Swaps in a nanobody against Immunity protein 35

The target is Immunity protein 35 from Agrococcus, possibly a single domain of it: MDAEREASPGISRERALEIVRLMLDALEAQSGARYAIFDGERGIDGILDHGDVWIVVWNAADFVATGDARRMLIGAGPYLVAKDDGAVAMLPSAFPVDEGVSRWRASRGR

The starting nanobody, numbered sequentially like the target, was: DVQLVESGGGLVQPGGSLRLSCAASESIFRGNTMAWYRQGPGEQRELVAVIFSDGGAAYADSVKGRFTISRDNAKNMVYLLMSNLRPEDTAVYYCNRGRGSPWGQGTQVTVSS

The two are predicted to dock like this:
């Protein structure tokens, strides 16, 4: 069994979470607020395998921890992390994830 | 107490190259993922590149193919080699490990037409 050099192993699930945590750290430094990636505890997984990309779902830390809708951050679109090269983008919160991903792919192809 | 220092910025023409350096304390650097960020005037600070402790790297879409992040673990140094610079790359560049670590003062990169 070889470590198939597939090797240019792309961005793993764990690495995608780490990249997005670094993005959120920068946002926190600017805003003074606290943000968190969902942890699955309230039925919301924080990361989805969307084929060639990871989708990372986050919000205000208080909302993630409590589920209290009054604490929810409006406009917190999910992050996309490309598995092949780690390219990162925040998707618009106004679209379903599938549509956001499709629009992101189209913008790169053009 | 100085935790990390960015350097290597400057004024450069479009199409030019620069190499940024980040000297970090061992406590910030050792075994940690390190990253470069940038912040243009009036803009949010954005992630530019990430280097994992094993040397694997990831890049923001806007700089992929033009920037290269690297690290020297013996010297606690992180580097960002920037090539084919464009005016939109103008920003203060910061190095950090995230997770609430102190920010340095950054290093200014200006790409003038």
């Amino acid at each position: 069994m070889d470590a198939e050099r597939e090797a240019s192993p792309g961005i793993s699930r764990e690495r995608a979470l780490e990249i997005v945590r670094l993005m959120l750290d920068a946002l926190e430094a600017q805003s003074g607020a606290r943000y968190a990636i969902f942890d699955g505890e309230r039925g919301i997984d924080g990361i989805l395998d969307h084929g060639d990309v990871w989708i990372v779902v986050w919000n205000a830390a208080d909302f993630v921890a409590t589920g209290d809708a009054r604490r929810m951050l409006i406009g917190a679109g999910p992050y996309l992390v490309a598995k092949d090269d780690g390219a990162v983008a925040m998707l618009p919160s106004a679209f379903p994830v599938d549509e956001g991903v499709s629009r992101w792919r189209a913008s790169r192809g053009r | 107490d100085v935790q990390l220092v960015e350097s290597g910025g400057g004024l450069v023409q479009p199409g030019g190259s620069l190499r940024l350096s980040c000297a970090a304390s061992e406590s910030i650097f050792r075994g940690n993922t390190m990253a470069w960020y940038r912040q243009g005037p009036g803009e949010q600070r954005e992630l530019v590149a990430v280097i994992f402790s094993d040397g694997g790297a990831a890049y923001a879409d806007s700089v992929k193919g033009r920037f290269t992040i690297s690290r020297d673990n013996a010297k606690n140094m992180v580097y960002l080699l920037m090539s084919n610079l464009r005016p939109e790359d103008t920003a203060v560049y910061y190095c950090n490990r995230g997770r609430g670590s102190p920010w340095g003062q950054g290093t200014q990169v200006t790409v003038s037409s």

Nothing here was measured in an experiment; all structures and effects on binding are computational predictions.

1. The first variant combined A35S, F52S, Y59R and G98D, and ranked far worse than the starting design, which remained the incumbent. No reliable binding pose emerged. The binder's Phe52, in CDR2, had rested against Arg15, Glu18 and Ile19 on a target helix, a surface that serine is too small to cover. G98D also put a negative charge near the target's Asp25. Either could have hurt, but the four swaps could not be judged separately.

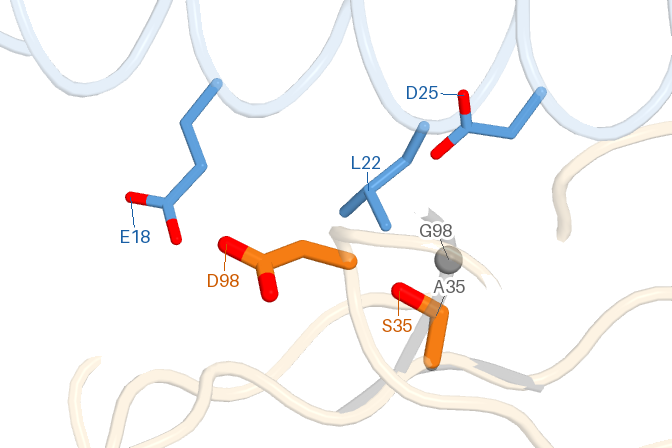
G98D and A35S laid onto the earlier pose near Glu18, Leu22 and Asp25, with old side chains gray, new ones orange and target residues blue. In every panel, a dashed line is a polar contact in that particular model; the text counts only contacts that most of the models share.

2. R30S, G98P, R99N and G100K together were predicted to be very harmful, and were dropped. The binder's Arg30 and Gly100 had made no lasting contact, whereas Arg99 in CDR3 had hydrogen-bonded through its backbone to the target's Asp25. Replacing two flexible glycines, one with proline, may have reshaped this short loop, though the variant gave no dependable pose in which to check.

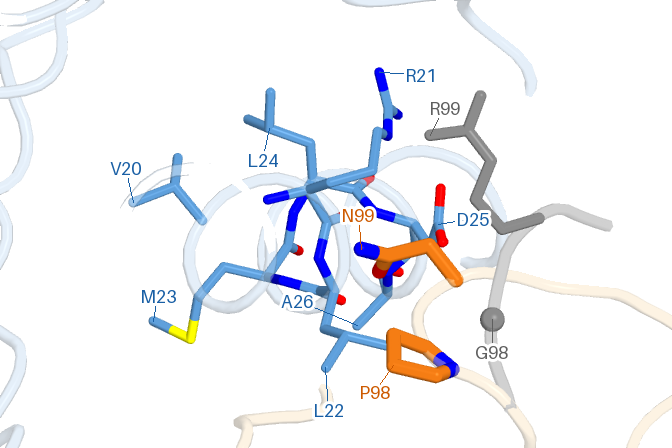
R99N and G98P laid onto the earlier pose beside target residues Val20 to Ala26.

3. With T33D, D54N, R99N and G100K, the nanobody was predicted to bind much worse, and its placement became uncertain. In the incumbent, which stayed, Thr33 in CDR1 hydrogen-bonded to the target's Glu18, and Asp54 in CDR2 formed a salt bridge with the target's Arg15. The swaps set an acid against Glu18 and neutralized Arg15's partner, both plausible costs alongside the CDR3 changes.

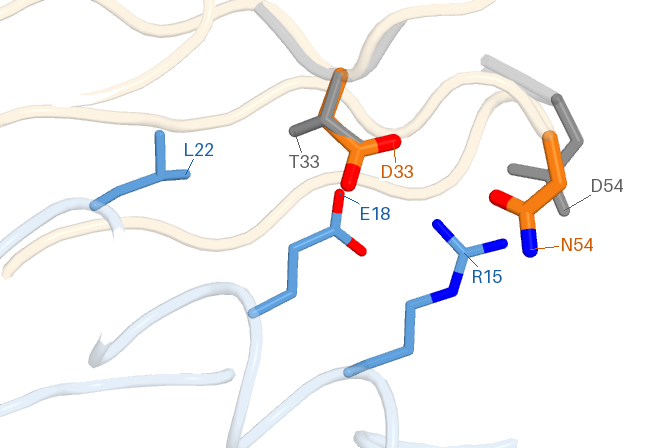
T33D and D54N laid onto the earlier pose near the target's Arg15, Glu18 and Leu22.

4. The variant carrying G56Q, Y59L, G98H and R99K ranked better and became the incumbent. Where Gly56 in CDR2 had made no stable contact, glutamine lay against the target's Ile11 and hydrogen-bonded to Arg15 and the backbone of Gly10. Leu59 formed backbone hydrogen bonds with Gly86 and Val88, on a target strand that Tyr59 had only grazed. In CDR3, His98 brushed the target's Leu22 and Asp25 much as glycine had, while Lys99 gave up arginine's backbone bond to Asp25 but also its like-charge encounter with the target's Arg21. The binder's Val50 additionally reached Ile19. Any of these changes might have contributed.

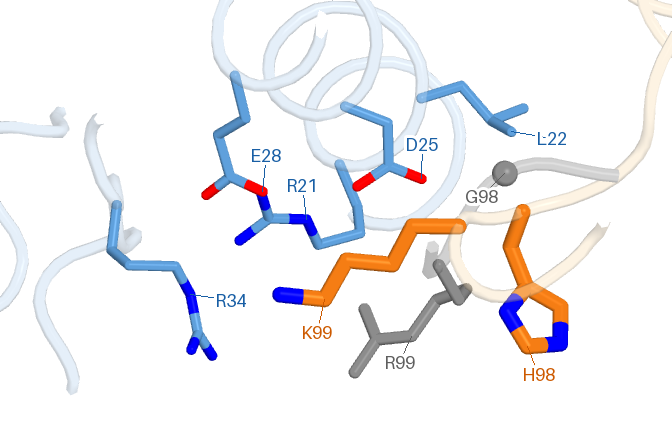
R99K and G98H near the target's Arg21, Leu22 and Asp25.

5. Q56P, A58G, L59Y and K99N were expected to reduce affinity sharply and were not kept. The complex could not be modelled with confidence. Proline could not offer Gln56's side-chain hydrogen bonds, and glycine lacked the methyl group of the binder's Ala58, which had sat against the target's Ile19 and Gly86. K99N also removed a positive charge near the target's Asp25.

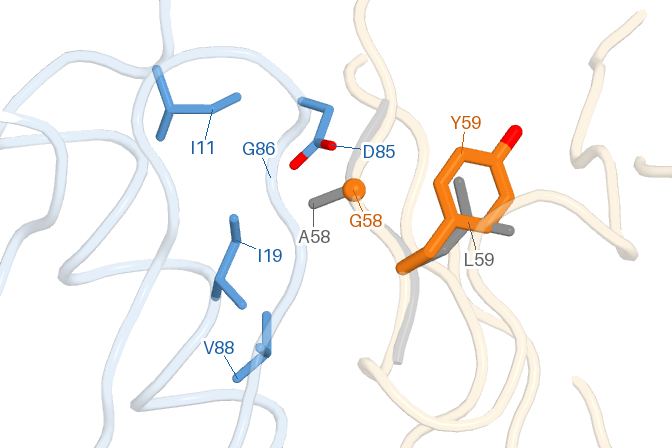
L59Y and A58G beside the target's Ile19, Gly86 and Val88.

6. L59Y alone was predicted to be harmless, ranking about level with the incumbent, so leucine stayed. Tyrosine kept the backbone hydrogen bonds to the target's Gly86 and Val88, although the binder's Val50 slipped away from Ile19. Main-chain bonds can be made by many residues, which probably explains the tolerance. It also suggested that Y59L had contributed little to variant 4.

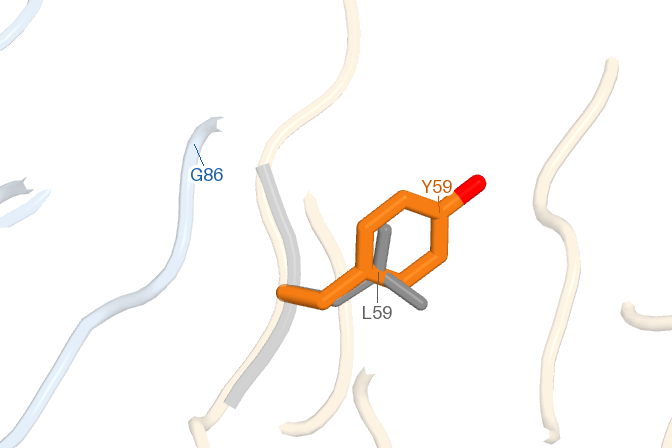
L59Y next to the target's Gly86.

7. Combining Q56P, A58G, L59Y and H98R produced a variant that ranked far worse, had no trustworthy pose and was discarded. Since L59Y was tolerated alone, suspicion fell on the other swaps. A rigid proline and a flexible glycine may have distorted CDR2 where it met the target's Ile11, Ile19 and Gly86, but the bulky arginine near Leu22 and Asp25 could not be ruled out.

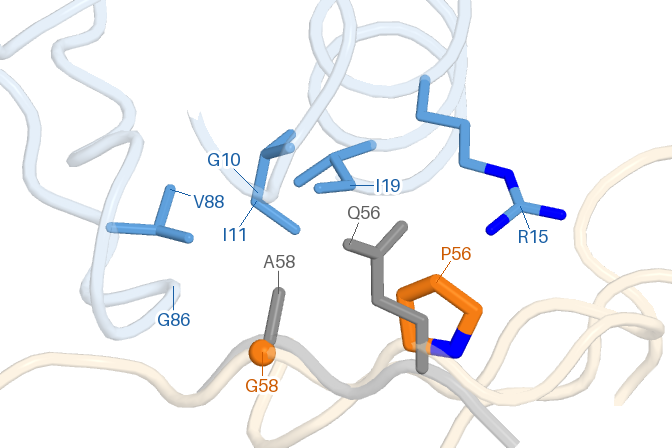
Q56P and A58G laid onto the earlier pose near the target's Ile11, Arg15, Ile19 and Gly86.

8. The single swap F52G was predicted to be very harmful, and the incumbent stood. Without the ring that had covered the target's Arg15, Glu18 and Ile19, the nanobody found no convincing placement. Arginine and glutamate have nonpolar stems beneath their charged tips, and with isoleucine these can form a bed for an aromatic ring. Glycine presumably left that bed empty.

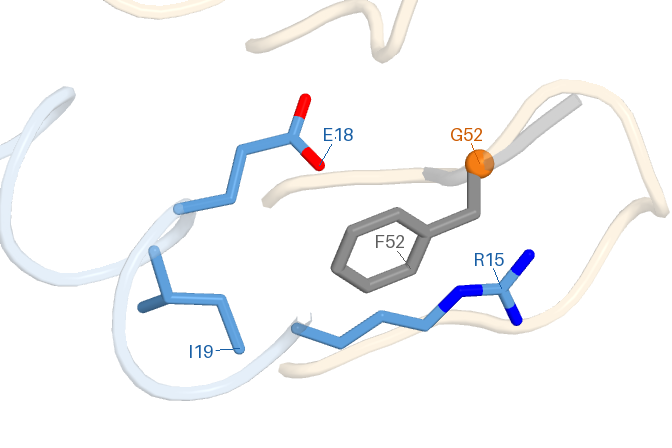
F52G laid onto the earlier pose at the target's Arg15, Glu18 and Ile19.

9. A variant with T33L, V50I, F52I and D54T was predicted to bind far worse and was set aside. Its pose was unresolved. The swaps removed the binder's polar partners for the target's Glu18 and Arg15, replaced the Phe52 ring, and enlarged Val50, which lay in CDR2 against the target's Ile19 and Leu22. Extra hydrophobic bulk apparently did not make up for what was lost.

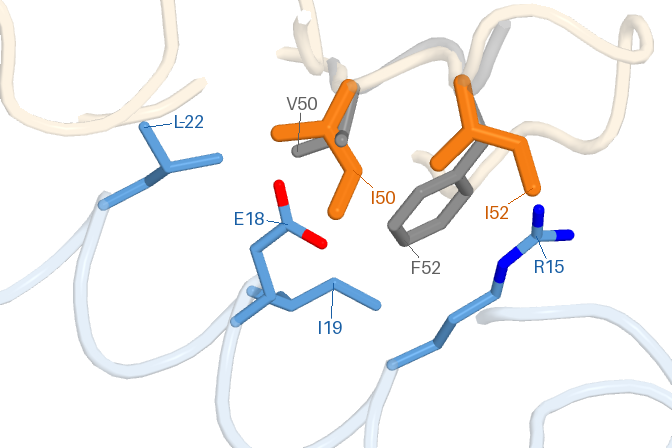
F52I and V50I laid onto the earlier pose near the target's Arg15, Glu18, Ile19 and Leu22.

10. T33S, A35L, F52Y and L59I ranked far below the incumbent and went no further. Several looked conservative, yet no credible pose survived. Serine dropped Thr33's methyl group near the target's Glu18, and tyrosine added a hydroxyl to the ring at 52. Leucine might have crowded the spot where the binder's small Ala35 just reached the target's Leu22. The cause remained open.

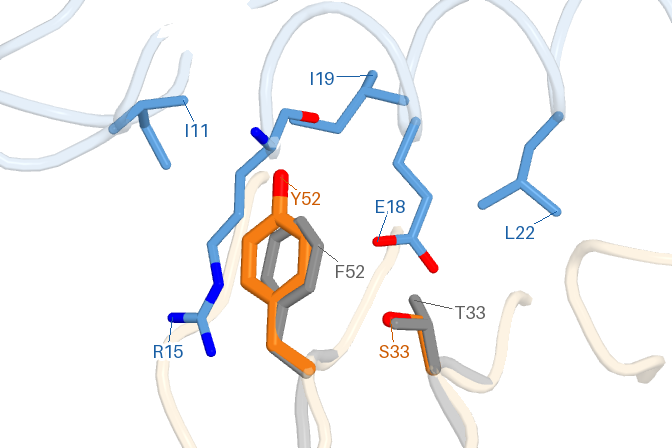
F52Y and T33S laid onto the earlier pose near the target's Arg15, Glu18, Ile19 and Leu22.

11. L59N was expected to reduce affinity, and leucine was retained. Asparagine preserved the backbone bonds to the target's Gly86 and Val88, and the binder's His98 even gained a hydrogen bond to Asp25. Val50 lost touch with the target's Ile19, but that had also happened harmlessly with L59Y. The contacts therefore did not explain the decline; perhaps a larger, more hydrophobic side chain supports the binder's strand better.

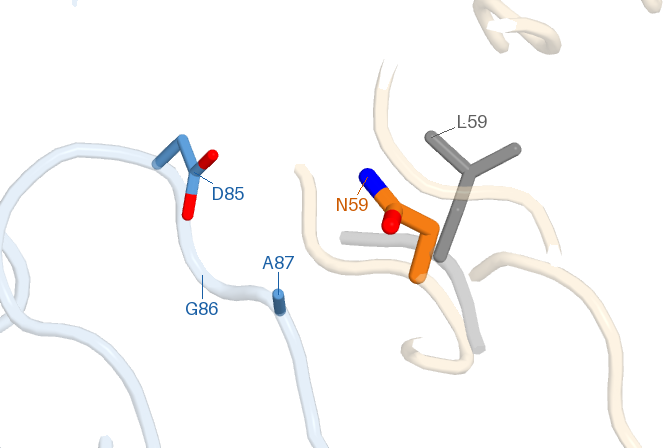
L59N beside the target's Asp85, Gly86 and Ala87.

12. F52V ranked far worse, so phenylalanine stayed. As with glycine, the nanobody could not be placed reliably. Valine is hydrophobic but short and branched, and probably could not span the target's Arg15, Glu18 and Ile19. This position seemed to need the breadth of a ring as well as nonpolar character.

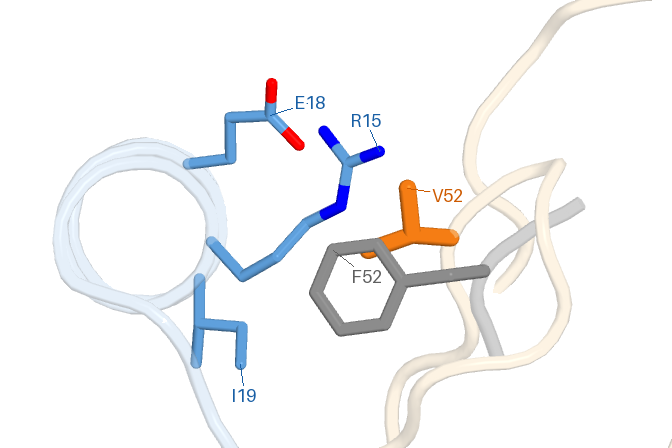
F52V at the target's Arg15, Glu18 and Ile19.

13. On its own, T33S was predicted to be very harmful and was rejected. Serine still hydrogen-bonded to the target's Glu18 but no longer nestled against it as threonine had. The two residues differ by just a methyl group, which suggested that close nonpolar fit mattered here and that the hydrogen bond was not enough.

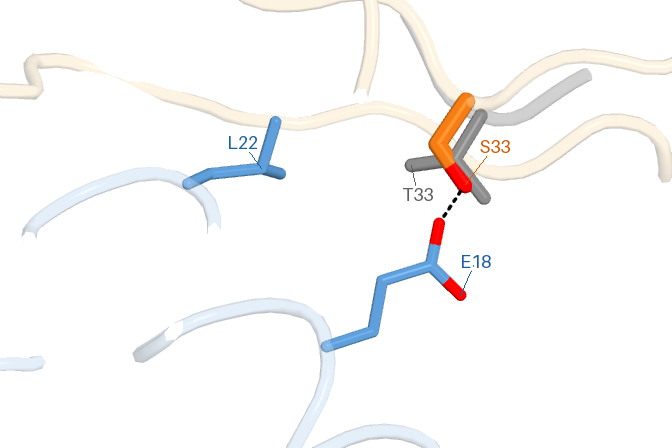
T33S near the target's Glu18 and Leu22.

14. With K99N alone, the nanobody was predicted to bind much worse, and lysine was kept. Lys99 had only skimmed the target's Asp25, so direct contacts hardly explained why the pose became uncertain. Longer-range attraction to that acid, available to lysine and the original arginine, may have mattered. This swap could also have contributed to the result of variant 5.

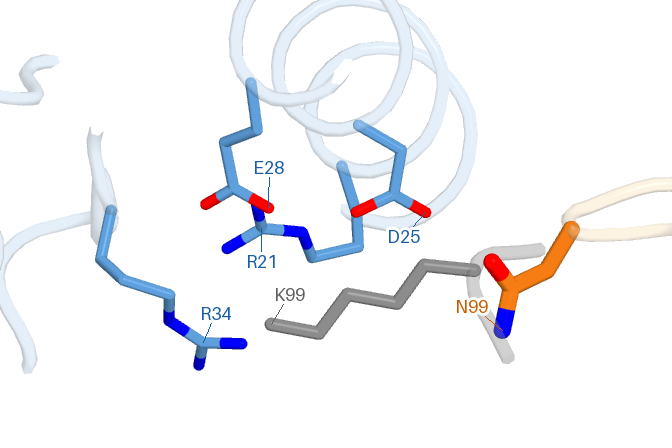
K99N near the target's Arg21, Asp25 and Glu28.

15. V50M was predicted to be helpful, and this variant became the incumbent. Methionine kept valine's contacts with the target's Ile19 and Leu22 and extended to Met23, so its long, flexible chain probably filled this hydrophobic patch better. Elsewhere, the binder's His98 gained a hydrogen bond to Asp25, and framework Arg45 gained a backbone hydrogen bond to Gln30. The binder's Tyr37 left the target's Ala26, while Thr33 gave up Glu18 and lay against Leu22. The bond to Glu18 was thus dispensable in this setting.

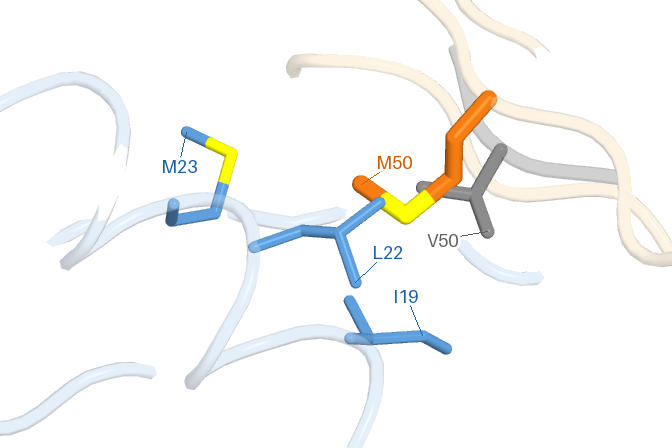
V50M against the target's Ile19, Leu22 and Met23.

16. M50I, F52N, A57S and L59V together were expected to reduce affinity greatly, and the incumbent was unchanged. No dependable complex was obtained. Isoleucine shortened the side chain that had reached the target's Met23, and asparagine put a small polar group where the ring had covered Ile19. These seemed likelier causes than the swaps at the lightly engaged Ala57 or the backbone-bonded Leu59, though none was isolated.

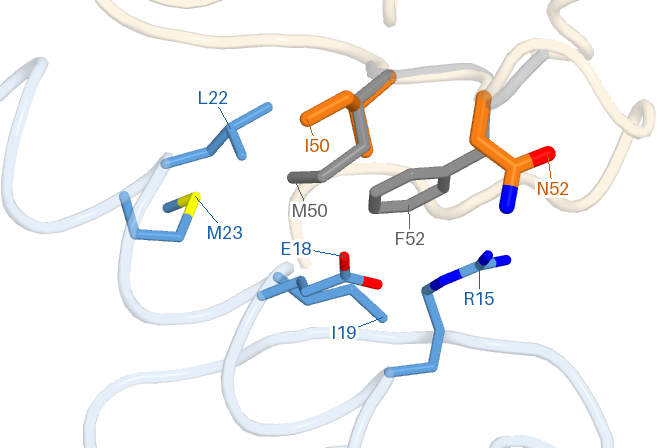
M50I and F52N laid onto the earlier pose along the target's Arg15, Ile19, Leu22 and Met23.

17. D54K ranked far worse and was not adopted. The binder's Asp54 had formed a salt bridge with the target's Arg15, and lysine replaced it with a charge of the same sign as the arginine. Lost attraction and added repulsion probably explain why no clear pose remained.

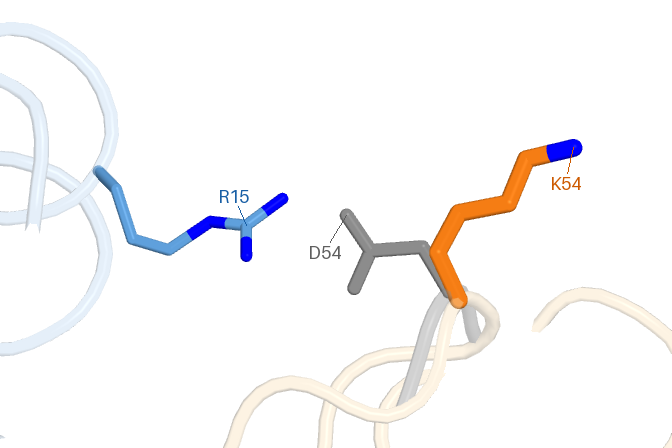
D54K laid onto the earlier pose opposite the target's Arg15.

18. The Q56M variant was predicted to bind far worse, leaving glutamine in place. Methionine, similar in length, still lay against the target's Ile11 and also against Arg15, but it lost the hydrogen bond to that arginine. Nonpolar contact was apparently a poor substitute for an amide oxygen that could accept a bond from the charged group.

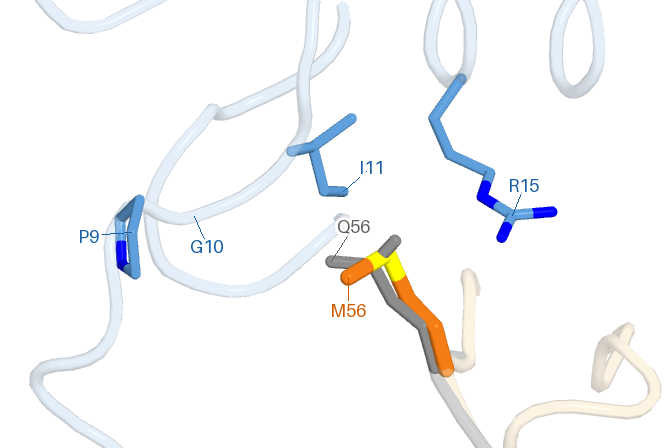
Q56M among the target's Pro9, Gly10, Ile11 and Arg15.

19. F52V, D54Y, L59F and H98Y were jointly predicted to be very harmful and were discarded. The binding mode could not be established. F52V had already been damaging alone, and D54Y additionally removed the salt bridge to the target's Arg15. Tyrosine at 98 also displaced a histidine that lay against the target's Leu22 and hydrogen-bonded to Asp25. The separate effects of the new rings were unknown.

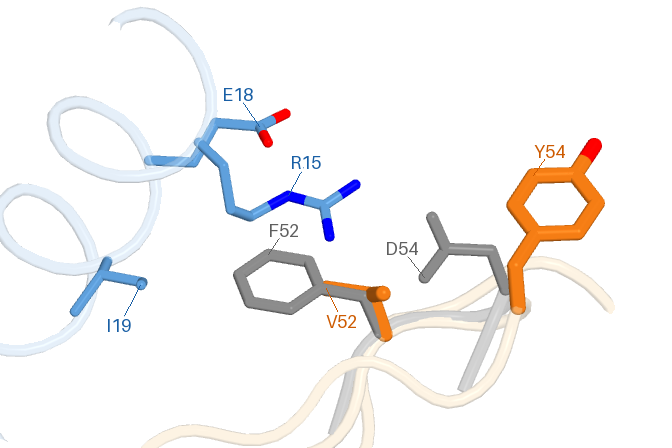
D54Y and F52V laid onto the earlier pose near the target's Arg15, Glu18 and Ile19.

The best design was variant 15, carrying V50M, G56Q, Y59L, G98H and R99K. It ranked far better than the start, and its interface was predicted with confidence.

Its sequence was: DVQLVESGGGLVQPGGSLRLSCAASESIFRGNTMAWYRQGPGEQRELVAMIFSDGQAALADSVKGRFTISRDNAKNMVYLLMSNLRPEDTAVYYCNRHKGSPWGQGTQVTVSS

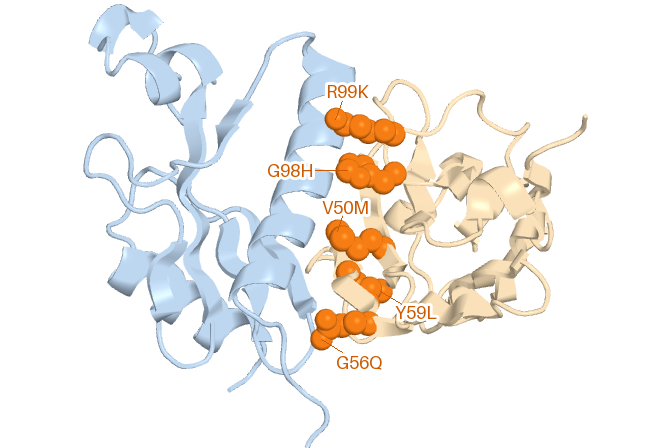
The whole final complex, with the target pale blue, the binder pale orange and side chains that differ from the start as orange spheres.

The predictions favored a binder that covers the target's helix with well-fitted nonpolar side chains: phenylalanine at binder position 52 over Arg15, Glu18 and Ile19, methionine at 50 across Ile19, Leu22 and Met23, and threonine rather than serine at 33. Around that core they favored polar partners, with the binder's Asp54 and Gln56 meeting Arg15, and its His98 and Lys99 beside Asp25. His98 was never tested alone, so its role was less certain.

Binder position 59 paired with the target's Gly86 and Val88 through its backbone, and accepted leucine or tyrosine better than asparagine. The framework also contributed in the final model, though it was never varied: the binder's Leu47 lay against Leu22 and Met23, Asp61 bonded to Val88, Trp104 and Arg108, and Lys64 met Asp85.

The changes to avoid, by these predictions, were shrinking the ring at 52, removing the methyl group at 33, placing a positive charge at 54, trading the amide at 56 for a nonpolar chain, and replacing the lysine at 99 with a short neutral residue.